# A nanobody against a bacterial glycerophosphoryl diester phosphodiesterase

Our target is a bacterial glycerophosphoryl diester phosphodiesterase, an enzyme that hydrolyzes glycerophosphodiesters. The site is a patch of helices and neighboring loops.

Here is the target: MQIIAHRGASGDYPENTLLAIEQAVLQGADAVEIDVFAVDGELIVIHDHHLARTTNGSGSIYQHSLAQLQQLDAGRGQRIPTLWQVLQLLAPTTLWLNIELKGDNTVAPLLSLLKRAERELQFDVNRLLISSFNHHLLAALKQQQPALKLGALTASLAIDYAAFARQLNAYSVNCDVSFINQAFVADAKARGLKVYVYTVDQADDIARMAEYGVDGIFSNYPARSRQQLAAQP

And here is the starting nanobody: EVQLVESGGGVVQPGGSLRLSCAASGFTLSSYYMYWYRQAAGIERELIATIGRLGYTRYVDSVKGRFTISRDNSENTMYLQMNSLRAEDTGLYYCARGPTRRGGIAYWGQGTLVTVSS

The two are predicted to dock like this:
């Protein structure tokens, strides 16, 4: 079972910052997950489209220029990163990267940036998972770059389980720990899908995900979660 | 040709200090994740300290507060300052260059011996 650092090692460090991402590498995570929006043609790394929860700024990210956003403190003196900065940081590692698309205008700048990363950083596209709750963004990506691995996010337990992810030809279904059960995991596996579960930080949930045979968990505490997984009988 | 050369090992009494060096050649040290490992007799190599590209560090619990990893980019050299040494710290100390633990260690130094005894 793989451990994916949710917004980096965000349990102890400011989420979606280069600090939290490097700490995830040092903590031995298998992968990092980040959230992106497009502003002024750049992909920036932040979860909310409003600034107040994680920065010293206020209002919407879209009410600011990129230059203004880059001046904000995103916690402990960290800046809001660009996706390029994250790719540069992870390039000399073996970690894979889950990029969650948050904005409608992210597909084109993502595809352009990933071509540049493959060319300039030798960042193999097979090290990427592109996820979204907006499955229309995933469909557009699949049409334009069929080799990309897609993660179909859901916050609901559909009556036909993981069928929607199969219809997208996704690589994985990414689902909430609060509703996952053995029947869902069995359905997803029968469809040839990987199962990733968010957000799993508690020892009993880690044990339950291991029992279900899920392929990975998103955790805010990658080192702690690995220790608790290794303690399983 | 990537090379890592450790130095600074020796014999020290309990409570003493040593500073290990790892001279890197064939690459820029600050462009990679760098590691210190140790190996006691009959035991597998243990990761003890890591320094990242941004300079953030991580230590195993047994050395936290006693050991400090650092680097000097102008000398292309990594260090391990070891304080409050204990008999359990006896072993061969290796520097290593990533990739990460999952991808294995790409390059190892030859090791430098640290003996903590009275």
């Amino acid at each position: 079972m793989q451990i994916i650092a949710h917004r980096g090692a965000s349990g102890d460090y400011p989420e979606n910052t280069l600090l939290a991402i490097e700490q995830a590498v040092l903590q031995g995570a298998d992968a990092v997950e980040i959230d992106v929006f497009a502003v002024d043609g750049e992909l920036i790394v932040i979860h909310d489209h409003h600034l107040a929860r994680t920065t010293n700024g206020s209002g919407s990210i879209y009410q600011h220029s990129l230059a203004q956003l880059q001046q904000l403190d995103a916690g402990r003196g960290q800046r809001i990163p660009t996706l390029w900065q994250v790719l540069q940081l992870l390039a000399p590692t073996t970690l894979w990267l889950n990029i969650e698309l948050k904005g409608d205008n992210t597909v084109a700048p993502l595809l352009s940036l990933l071509k540049r990363a493959e060319r300039e950083l030798q960042f193999d596209v097979n090290r990427l998972l592109i996820s979204s709750f907006n499955h229309h963004l995933l469909a557009a990506l699949k049409q334009q770059q069929p080799a990309l691995k897609l993660g179909a996010l859901t916050a609901s337990l559909a009556i036909d389980y993981a069928a929607f992810a199969r219809q997208l030809n996704a690589y994985s279904v990414n689902c909430d720990v609060s509703f996952i059960n053995q029947a869902f995991v069995a359905d997803a596996k029968a469809r040839g899908l990987k199962v990733y579960v968010y957000t799993v930080d508690q020892a009993d949930d880690i044990a339950r995900m291991a029992e279900y045979g899920v392929d990975g968990i998103f955790s805010n505490y990658p080192a702690r979660s690995r220790q608790q997984l290794a303690a399983q009988p | 040709e990537v090379q890592l050369v450790e130095s600074g090992g020796g014999v020290v009494q309990p409570g003493g200090s040593l500073r290990l060096s790892c001279a890197a050649s064939g690459f820029t040290l600050s462009s990679y994740y760098m590691y210190w490992y140790r190996q006691a007799a009959g035991i597998e190599r243990e990761l003890i300290a890591t320094i990242g590209r941004l300079g953030y560090t991580r230590y195993v619990d047994s050395v936290k507060g006693r050991f400090t990893i650092s680097r000097d980019n102008s000398e292309n050299t990594m260090y391990l300052q070891m304080n409050s040494l204990r008999a359990e710290d006896t072993g061969l100390y290796y520097c290593a260059r990533g990739p990460t633990r999952r991808g294995g260690i790409a390059y190892w130094g030859q090791g430098t011996l640290v003996t903590v005894s009275s």

Numbering runs sequentially along each chain, without an antibody scheme. The structures and effects on binding are presumably reasonable guesses from a prediction model, and none has been measured.

At the start, the binder's CDR2 backbone and Tyr33 of CDR1 hydrogen-bond to the target's Glu22. Around that glutamate lies a hydrophobic target surface that includes Leu18, Leu19, Val25, Leu26 and Leu89. We compare each variant with the parent sequence, meaning the best design so far.

## CDR3 and the CDR2 turn

We begin with R102Y, in CDR3, which is predicted to be deleterious. The binder's Arg102 only grazes the target's Asp30 and Thr94, and tyrosine finds no lasting partner. Such faint contacts hardly explain the loss. Arginine stays.

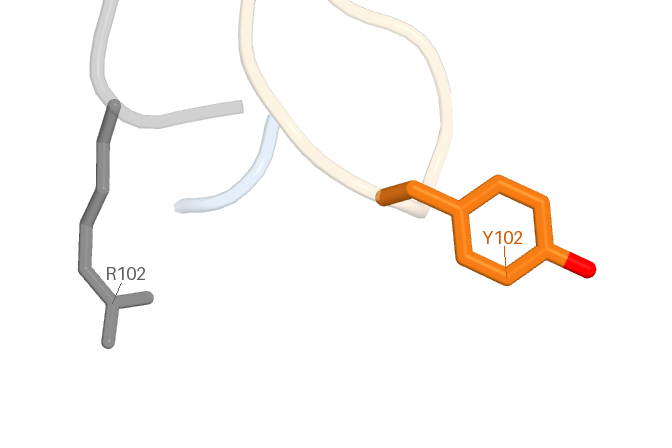
R102Y, with the old binder overlaid on the new pose, the old side chain gray and the new orange; target residues, otherwise blue, are too distant to appear. These views use one predicted model apiece and draw its polar contacts as dashes; the discussion ignores those that don't recur across predictions.

R53Y+G103R is computed to be favorable. In CDR2, Tyr53 keeps the backbone hydrogen bond to the target's Glu22 and the contact with Leu89, but gives up Gln88 and Pro92. In CDR3, Arg103 has no stable partner. Meanwhile, the binder's Tyr33 and Pro99 settle against the target's Pro92 and Thr93, respectively. We cannot credit either change alone, and both enter the parent sequence.

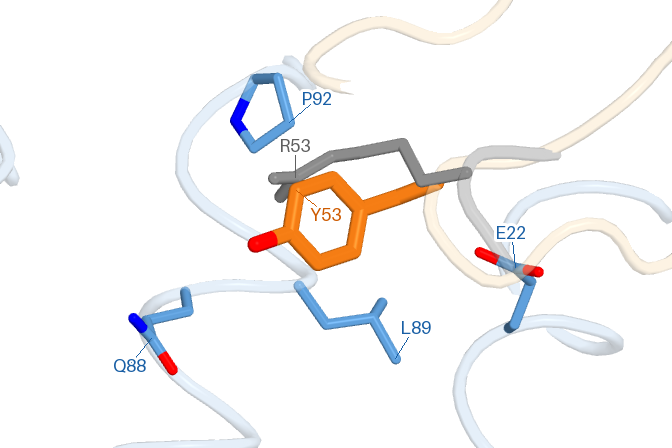
R53Y beside the target's Glu22, Gln88, Leu89 and Pro92.

With Y53I, the nanobody is predicted to bind more tightly. The backbone bond to Glu22 persists, while side-chain contact moves from the target's Leu89 to Pro92. The binder's Arg101 also comes up against the target's Arg127. A compact hydrophobic residue may fit this nonpolar spot better than an aromatic ring. We carry Ile53 forward.

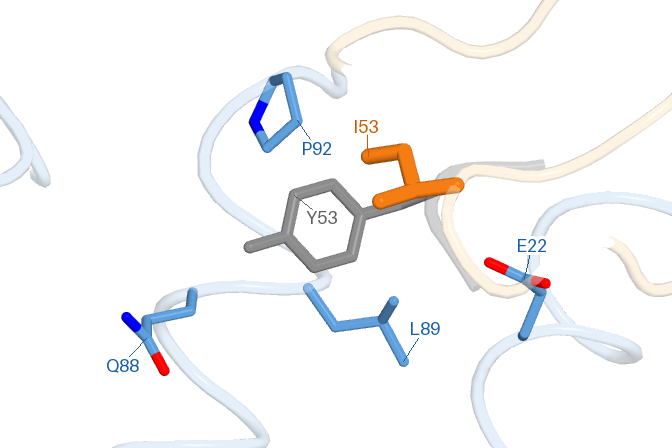
Y53I with the target's Glu22, Gln88, Leu89 and Pro92.

Next door, L54V is expected to hurt badly. Leu54 nestles among the target's Leu18, Glu22 and Leu89, and its backbone bonds to Glu22. The valine variant cannot be placed reliably, so we have no new contacts to inspect. Perhaps the shorter, beta-branched side chain misses the leucines or distorts the turn. We keep leucine.

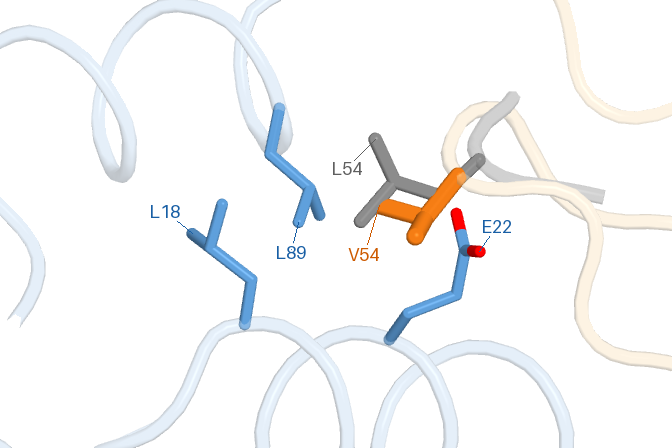
L54V among the target's Leu18, Glu22 and Leu89.

Back in CDR3, R102S is predicted to be neutral. A glancing contact with the target's Gln122 becomes one with Thr94, and the binder's Arg101 leaves the target's Arg127. The long side chain at 102 seems dispensable here, but the parent sequence is unchanged.

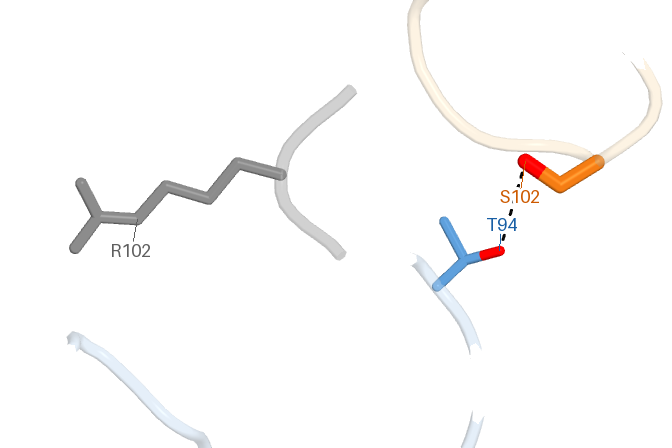
R102S near the target's Thr94, with the old binder overlaid on the new pose.

## CDR1 and CDR2 around the target's Glu22

Y33L is computed to be unfavorable. The binder's Tyr33 hydrogen-bonds to the target's Glu22 and the backbone of Leu89, while resting against Glu22, Val25, Leu26 and Thr93. Leucine retains only Val25 and Leu26. The position apparently needs both the ring's reach and its hydroxyl, so tyrosine stays.

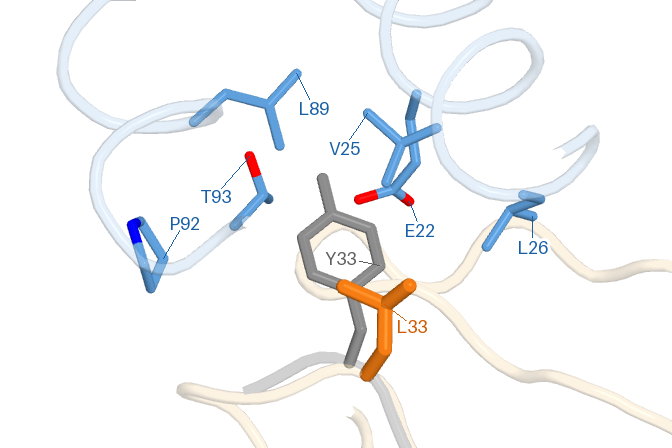
Y33L with the target's Glu22, Val25, Leu26, Leu89, Pro92 and Thr93.

The CDR2 change Y56R is predicted to be strongly deleterious. Tyr56 lies against the target's Leu19 and Glu22, hydrogen-bonds to Gln78, and offers its backbone to Glu22. With arginine, no dependable binding arrangement emerges. A positive charge near a glutamate sounds attractive, but it probably cannot replace a ring covering a leucine. We retain Tyr56.

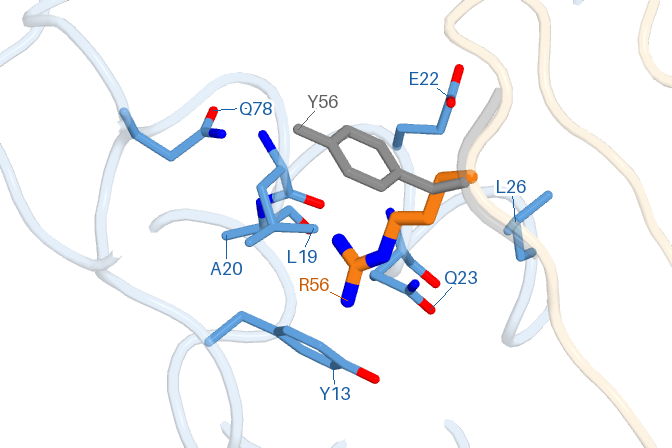
Y56R overlaid on the earlier pose, with target residues including Leu19, Glu22 and Gln78.

The CDR1 pair S31D+Y33L is expected to hurt. Binder position 31 merely brushes the target's Pro92 as either serine or aspartate, while Leu33 again loses the tyrosine's hydrogen bonds. Since Y33L alone fares similarly, it probably accounts for the loss. Neither change is kept.

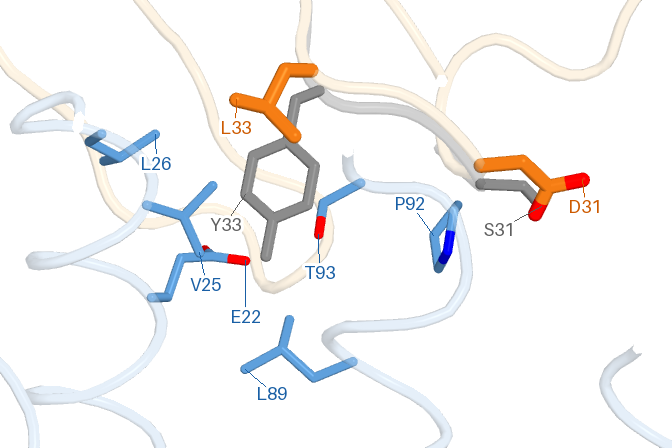
S31D+Y33L with the target's Glu22, Val25, Leu26, Leu89, Pro92 and Thr93.

I53R restores the starting residue, and this variant is predicted to bind far more weakly. Arginine keeps the target's Glu22 and Pro92, leans on Leu89, and adds hydrogen bonds to the backbones of Gln88 and Leu89. Elsewhere, the binder's Arg101 parts from the target's Arg127. The richer contacts at 53 do not explain the result; possibly, stripping water from a charged group costs more than those bonds repay. Isoleucine remains.

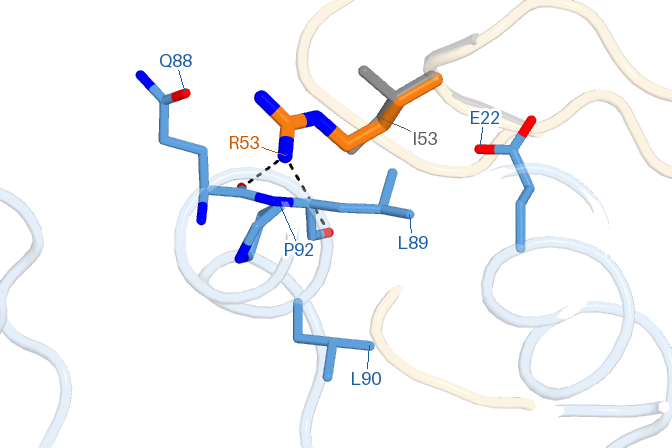
I53R beside the target's Glu22, Gln88, Leu89, Leu90 and Pro92.

## CDR3 beside the target's Thr93 and Arg127

R101Y is predicted to be beneficial. The binder's Arg101 touches the target's Thr94 and bonds to its backbone, but also sits against Arg127, another positive charge. Tyr101 lies against the target's Asp124 and Arg127 and forms a backbone-to-backbone hydrogen bond with Thr93. The likely advantage is that packing survives while repulsion disappears. Tyr101 joins the parent sequence.

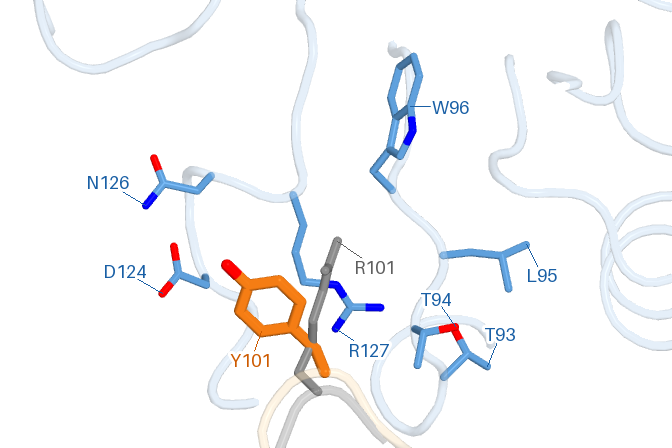
R101Y with target residues including Thr93, Thr94, Asp124 and Arg127.

## CDR2 and CDR3 along the target's Glu22 helix

G52N is computed to be highly unfavorable. Gly52, in CDR2, only skims the target's Glu22 and Leu26, yet the asparagine variant has no convincing placement. There may be no room for a side chain, so light contact need not mean freedom to substitute. Glycine stays.

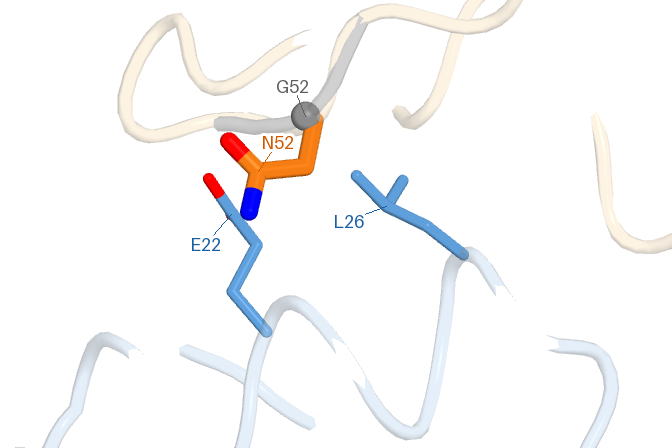
G52N overlaid on the earlier pose, beside the target's Glu22 and Leu26.

G52L is expected to hurt severely as well. Again the modelled complex is uncertain, and we keep glycine. With both a polar and a hydrophobic replacement faring poorly, crowding or backbone geometry is a likelier cause than polarity.

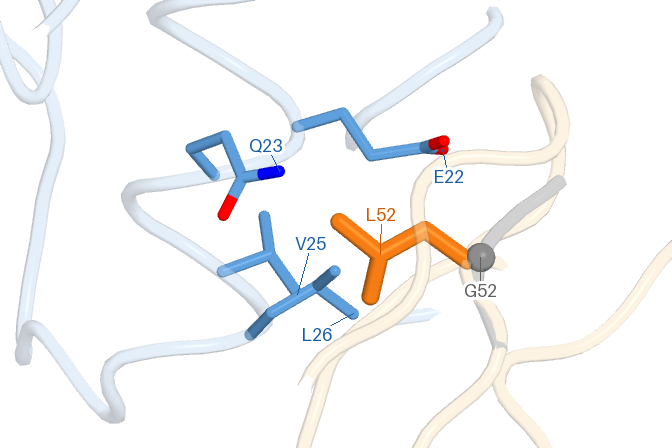
G52L overlaid on the earlier pose, beside the target's Glu22, Gln23, Val25 and Leu26.

The T57R+Y101I variant is predicted to bind much more weakly. Binder position 57 stays in marginal contact with the target's Gln23 and Leu26. Ile101, however, leaves the target's Thr93, Asp124 and Arg127 for Gly28. Its CDR3 neighbors switch partners too, and the binder's Tyr33 loses its bond to the target's Leu89. This suggests a displaced loop, though we cannot separate the two changes. Both are dropped.

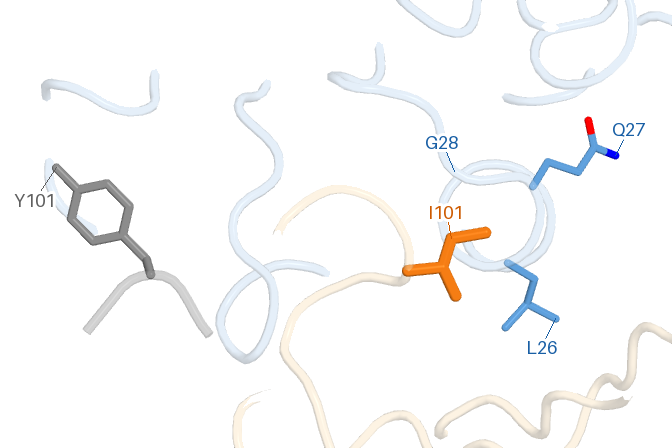
Y101I near the target's Leu26, Gln27 and Gly28, with the old binder overlaid on the new pose.

Y56H+R102L is computed to be very unfavorable. His56 still covers the target's Leu19 and Glu22, but trades the hydrogen bond to Gln78 for one to Glu22. Position 102 moves from the target's Gln122 to Gly28 and Arg226, and the binder's Tyr101 bonds to the backbone of the target's Gln27 instead of Thr93. Either change could drive this rearrangement, and we keep neither.

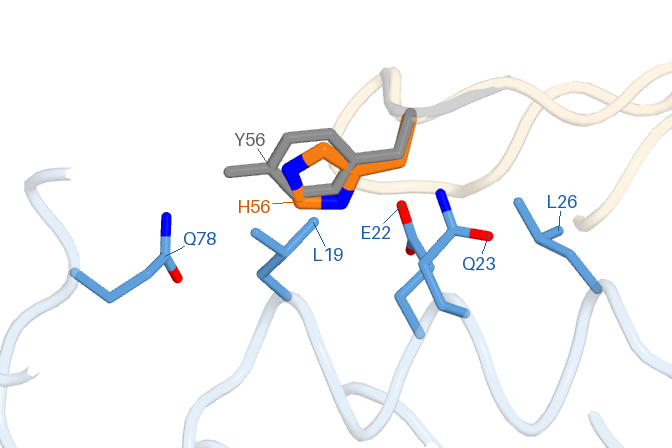
Y56H with the target's Leu19, Glu22, Gln23, Leu26 and Gln78.

## The whole interface

The best design carries R53I+R101Y+G103R. It is predicted to bind far more tightly than the start, with a confidently modelled interface.

Here is its sequence: EVQLVESGGGVVQPGGSLRLSCAASGFTLSSYYMYWYRQAAGIERELIATIGILGYTRYVDSVKGRFTISRDNSENTMYLQMNSLRAEDTGLYYCARGPTYRRGIAYWGQGTLVTVSS

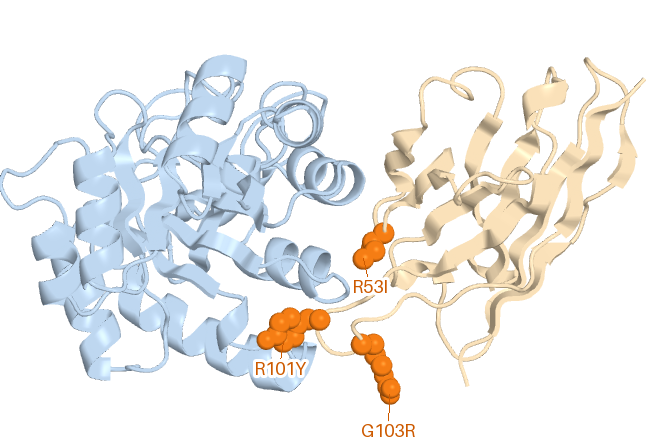
The final complex, with the target pale blue, the binder pale orange and the side chains of R53I+R101Y+G103R as orange spheres.

So what does this target want? The predictions favor a CDR2 backbone that grips the target's Glu22 through binder positions 53 to 56, with glycine at 52. They favor compact, hydrophobic isoleucine at 53, leucine's reach at 54, and tyrosines at 33 and 56 that combine packing with hydrogen bonds. The binder's Thr50 and Arg58 also cover the target's Leu26, though neither is varied here.

In CDR3, they favor an uncharged aromatic residue at 101, facing the target's Asp124 and Arg127. Position 102 tolerates serine but disfavors tyrosine, and the contribution of Arg103 is unresolved. The predictions argue against adding a side chain at 52, shortening 33 or 54, or placing arginine at 53, 56 or 101, even where it offers extra hydrogen bonds.